Nanobody design against an ABM domain-containing protein from Comamonadaceae

The surface covered by the binder lies where beta strands and helices meet on the target, an ABM domain-containing protein from Comamonadaceae. It combines hydrophobic side chains, the exposed backbone of a strand edge and several charged residues around the rim. The binder is a nanobody (VHH) of 126 residues, numbered sequentially along its chain, as is the target.

Target sequence: MRAVMVRYRVKPEMAAENERLVRAVYAELQAVKPAGLSYQTHKLADGVSFVHVAMYGDGVLESPLPGLTAFKAFTADIKARCDELPVTQELQPIGFFSSLS

Starting nanobody: QVQLQESGGGLVQAGGSLTLSCAVSGLDFDLYTMGWFRQAPGKEREFVAAINNNGSSTYYTDSVKGRFTISRDNAKNTVFLQMNSLKPEDTAVYYCAAGHVLRLGFFRDPRSYDYWGQGTQVTVSS

All structures and outcomes here are computed, with each effect judged by comparing predicted interfaces, and none is measured.

In the starting model, the nanobody's CDR1 sits against target K79 and L85, while CDR2 hydrogen-bonds to the backbone of target P86 and T88. CDR3 reaches between the strand bearing target V4 and V6 and the helix bearing F74, T75 and I78. Each step makes one mutation in the parent sequence, meaning the best design up to that point, and is compared with it.

The opening step, T33->V in CDR1, leaves predicted binding about the same. Threonine and the similarly shaped valine both only graze target T88, so the hydroxyl appears to do little here. A salt bridge from binder D28 to target K79 and some packing on T88 and Q89 appear elsewhere, but the parent sequence stays as it is.

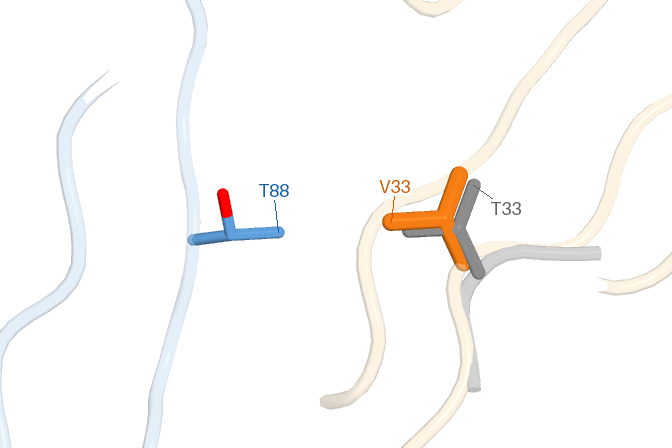
T33->V beside target T88, with the old side chain in gray, the new one in orange and target residues in blue. Only one of the repeated predictions is pictured each time, with dashes for its possible hydrogen bonds; the description keeps to bonds found in a majority of the models.

With L102->F in CDR3, the nanobody is predicted to bind more tightly. Leucine lies against target V6, F74, T75, I78 and P86. Phenylalanine keeps most of that packing and, in place of I78, reaches target Y8 and F71, which suggests that a larger, flat ring suits this aromatic-lined pocket. Elsewhere, binder D28 forms a salt bridge with target K79 and binder S57 a hydrogen bond with target Q89, while binder L31, V101 and R103 lose some packing. F102 is carried forward into the parent sequence.

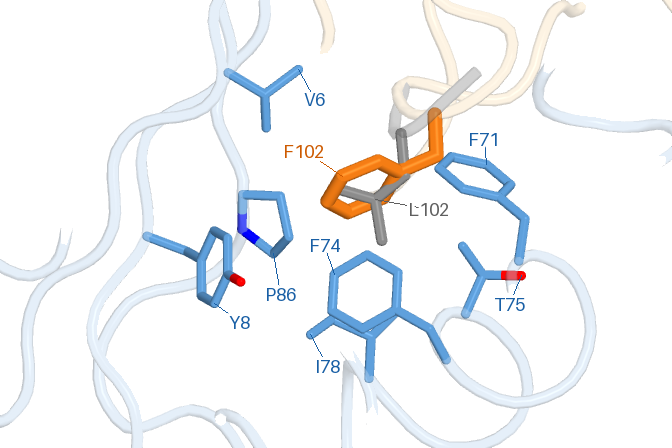
L102->F among target V6, Y8, F71, F74, T75, I78 and P86.

L104->S, further along CDR3, makes no real difference to the calculation. In this parent, leucine packs on target F71 and makes a backbone hydrogen bond to target Y56, whereas serine holds no lasting contact. Binder F106 also loses its packing on target A3 and V4, and binder F107 its backbone bond to target E90. That these losses cost so little is hard to explain, though leucine may be contributing little to begin with. The parent keeps L104.

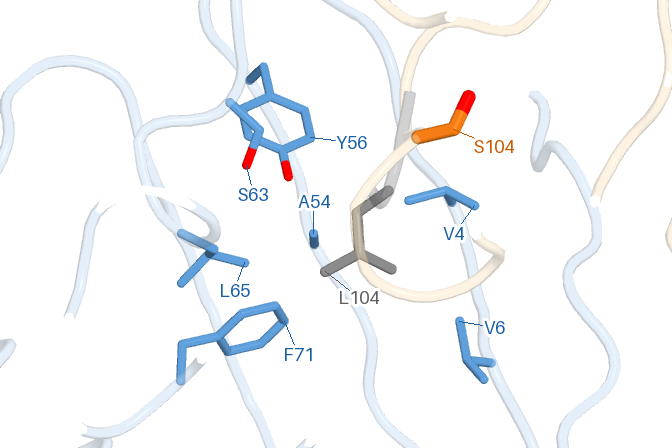
L104->S with target V4, V6, A54, Y56, S63, L65 and F71.

Predicted binding holds steady after Y59->I in CDR2. Tyrosine rests on target E90, and the shorter isoleucine hardly reaches it. This contact seems dispensable, and the mutation is set aside.

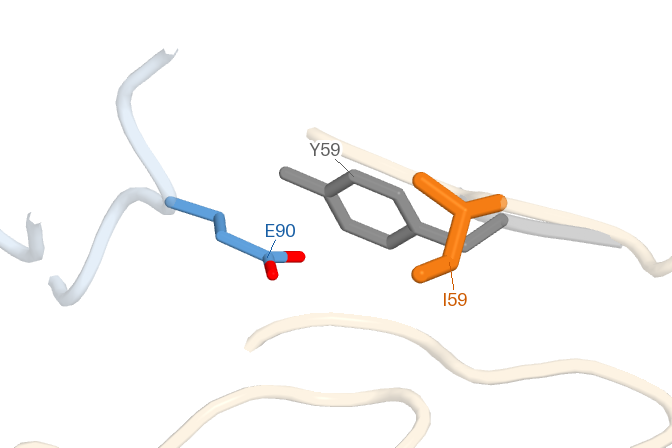
Y59->I next to target E90.

S57->T, also in CDR2, is neither favored nor disfavored. The serine's hydrogen bond to target Q89 gives way to a glancing contact from threonine. A bond at the rim competes with water, which may be why losing it matters little. Serine stays.

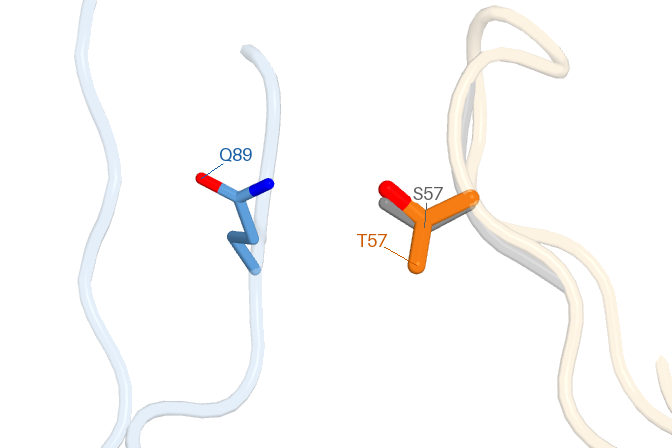
S57->T next to target Q89.

In CDR1, L31->Y is predicted to bind about as well as the parent sequence. Leucine packs on target K79 and P86, and tyrosine extends that to L85. However, binder D30 loses its salt bridge to target K79 and binder F102 its contact with target F71, amid other shifts in packing. The gains and losses may cancel, and leucine is retained.

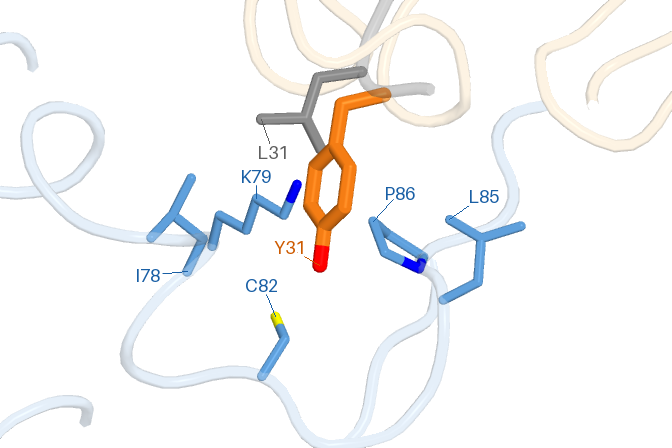
L31->Y with target I78, K79, C82, L85 and P86.

The calculation is indifferent to F107->M in CDR3. Methionine gives up the ring's packing on target T88 but keeps both the packing and the backbone hydrogen bond at target E90. An aromatic ring appears optional here, and the parent is unchanged.

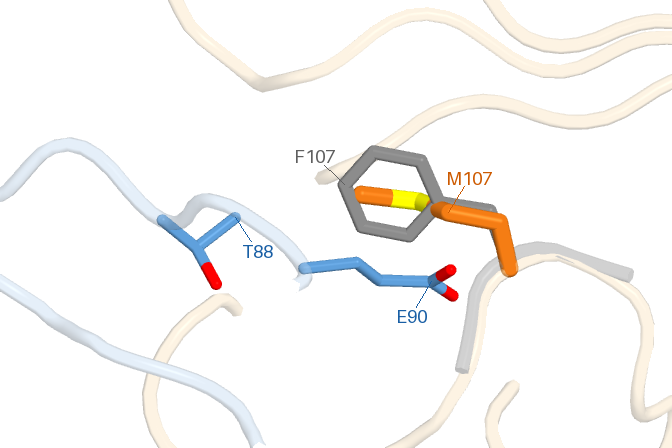
F107->M against target T88 and E90.

N53->H in CDR2 is predicted to bind far worse. Asparagine hydrogen-bonds to the backbone of both target P86 and T88, as its amide can donate and accept at once. Histidine keeps the P86 bond and packs on target V87, but loses the bond to T88. Binder N52 also loses its bond to the T88 backbone, binder N54 its packing on target V87, and binder D28 its salt bridge to target K79. The bulkier ring probably upsets the fit of the whole loop along the strand edge, so N53 remains.

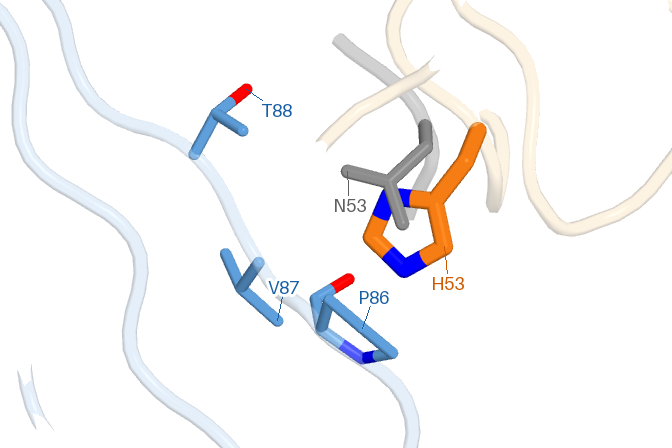
N53->H alongside target P86, V87 and T88.

Back in CDR1, T33->H has no appreciable effect on predicted binding. Threonine only brushes target T88, and histidine finds no stable partner on the target. There is little contact to lose, and the parent keeps threonine.

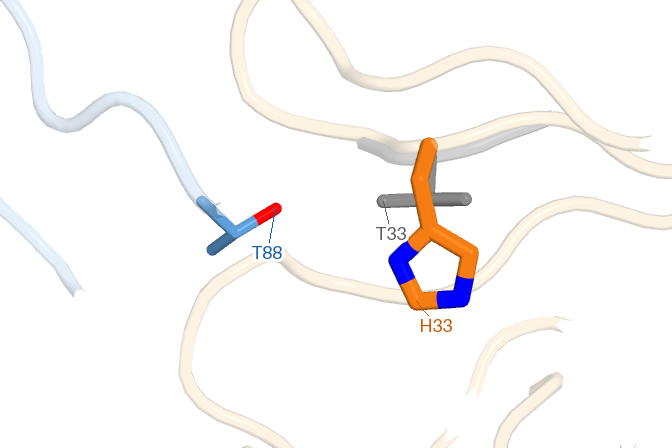
T33->H near target T88.

G105->I in CDR3 comes out level with the parent sequence in the calculation. Glycine scarcely meets target V4, while isoleucine packs on target R2, Y56, E62 and S63. Its neighbors give ground, however: binder L104 loses its backbone bond to target Y56, and binder F106 its packing on target A3 and V4. The added bulk seems to exchange one set of contacts for another, and it is not adopted.

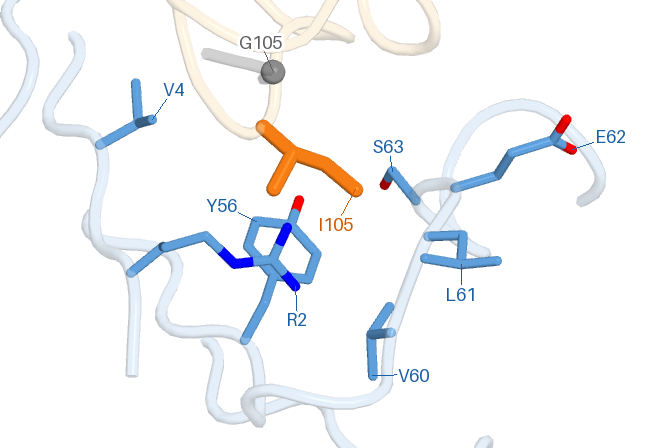
G105->I with target R2, V4, Y56, V60, L61, E62 and S63.

L104->F is predicted to boost binding. Where leucine has its packing on target F71 and its backbone bond to target Y56, phenylalanine packs on target V4, V6, Y39, H52, A54, L65 and F71, without that bond. The ring appears to fill a largely hydrophobic cavity between the strands and the helices. If leucine fills it poorly in this parent, that would also explain why serine does about as well as leucine. F104 joins F102 in the parent sequence.

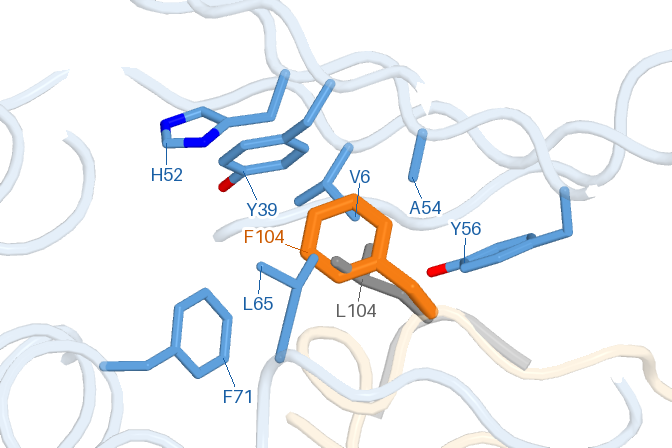
L104->F among target V6, Y39, H52, A54, Y56, L65 and F71.

Tried on this new parent, T33->V again leaves predicted binding unmoved. Either side chain makes only marginal contact with target T88, so position 33 still looks peripheral. Threonine stays.

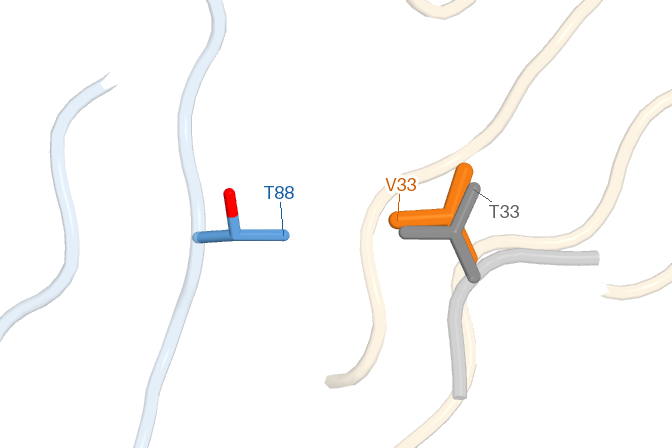
T33->V beside target T88.

R103->Y, between binder F102 and F104, is disfavored by the calculation. Arginine packs on target P66. Tyrosine keeps that contact, adds packing on target F71 and hydrogen-bonds to target T75, while binder F102 gains a contact with target H52. These additions do not account for the decline. The arginine's charge or flexibility may matter, but that is conjecture. R103 is kept.

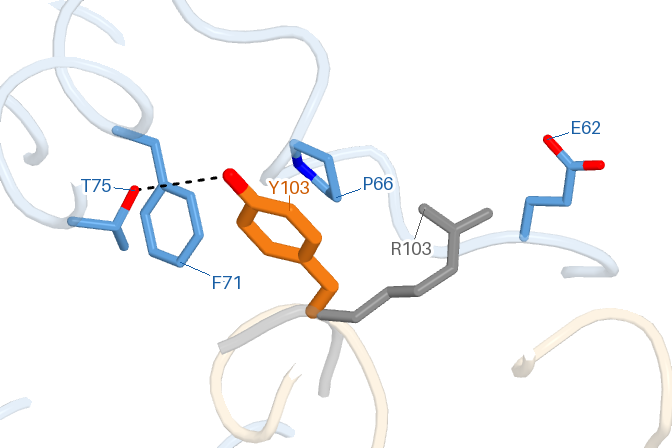
R103->Y with target E62, P66, F71 and T75.

After D109->S in CDR3, the nanobody is predicted to bind much as before. Aspartate skims target R2 and L61, and serine skims only L61. Binder F104 picks up the backbone bond to target Y56, with no evident benefit. The negative charge seems unimportant, and the parent is left alone.

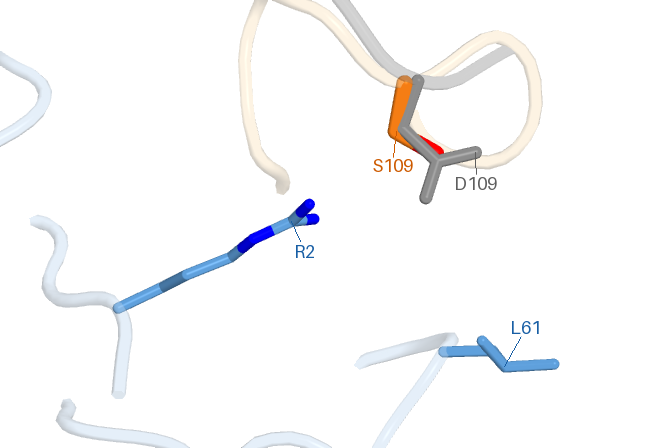
D109->S near target R2 and L61.

S57->K is neutral in the calculation. In this parent serine has only a faint contact with target Q89, whereas the longer lysine packs against it, and binder F102 gains a contact with target H52. Together with the threonine result, this suggests that position 57 is permissive. Lysine is not taken forward.

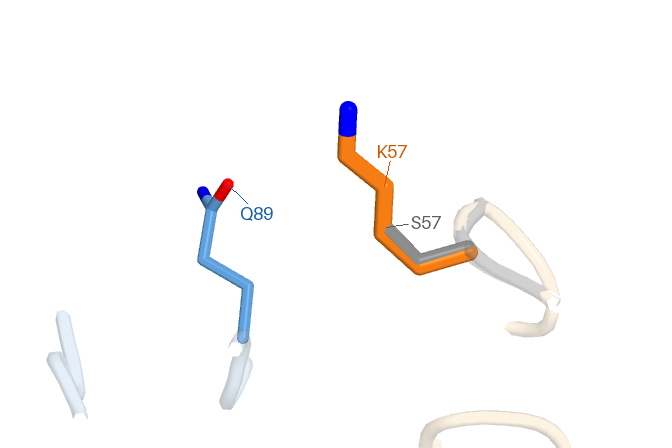
S57->K next to target Q89.

F107->L neither boosts nor diminishes predicted binding. Like methionine, leucine retains packing on target E90 and loses it on T88. Binder R108 forms a new salt bridge with target E90, yet no net advantage follows. Phenylalanine remains.

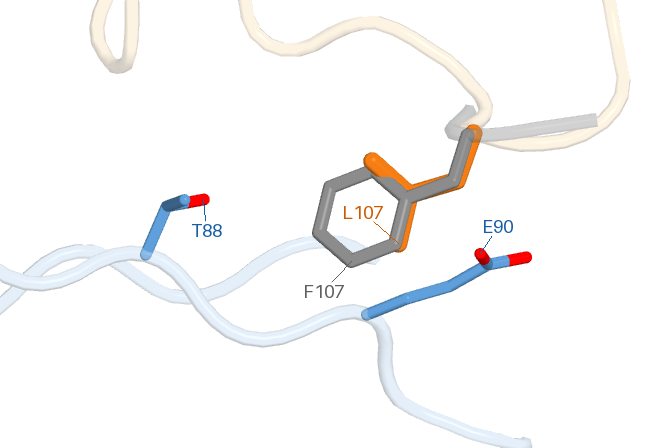
F107->L against target T88 and E90.

With N54->Y in CDR2, the design is predicted to bind more weakly. Asparagine packs on target V87. Tyrosine does so too, and it also packs on target L85 and hydrogen-bonds to its backbone, while binder D109 gains a salt bridge to target R2. The contacts offer no reason for the loss, although a large ring might strain the turn next to binder N53. The mutation is dropped.

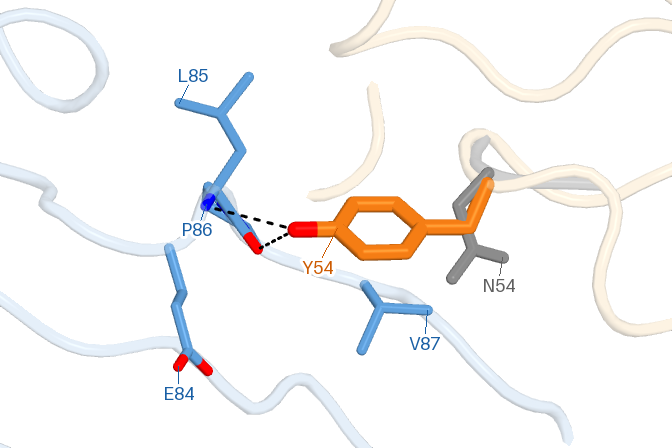
N54->Y with target E84, L85, P86 and V87.

The best design overall carries L102->F + L104->F. It is predicted to bind far better than the starting nanobody, and its interface is modelled with confidence.

Final nanobody: QVQLQESGGGLVQAGGSLTLSCAVSGLDFDLYTMGWFRQAPGKEREFVAAINNNGSSTYYTDSVKGRFTISRDNAKNTVFLQMNSLKPEDTAVYYCAAGHVFRFGFFRDPRSYDYWGQGTQVTVSS

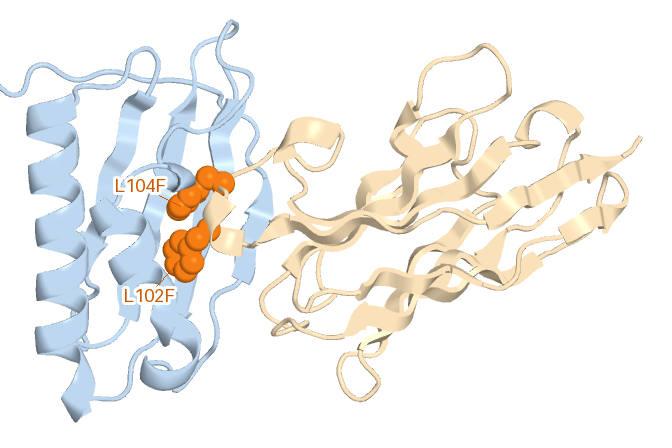
The final complex, with the target in pale blue, the nanobody in pale orange and the changed side chains F102 and F104 as orange spheres.

For this target, the predictions favor aromatic rings at binder positions 102 and 104, where each phenylalanine improves predicted binding in its own step. F102 occupies the pocket formed by target V6, Y8, F71, F74, T75, I78 and P86. F104 fills the adjoining space lined by target V4, V6, Y39, H52, A54, L65 and F71. Along the strand edge, they favor the compact amide of binder N53, bonded to the backbone of target P86 and T88 and flanked by binder N52 and N54. Binder D28 and D30 pair with target K79, and binder F106 lies on target R2, V4 and Y56, though no step mutates these three binder residues.

Binder positions 31, 33, 57, 59, 105, 107 and 109 tolerate the substitutions tried but show no predicted gain from them. The calculations argue against histidine at binder position 53 above all, and against tyrosine at 54 or 103, even though both tyrosines add contacts. Extra bulk is favored in the two hydrophobic pockets, and is neutral or disfavored everywhere else it is tried.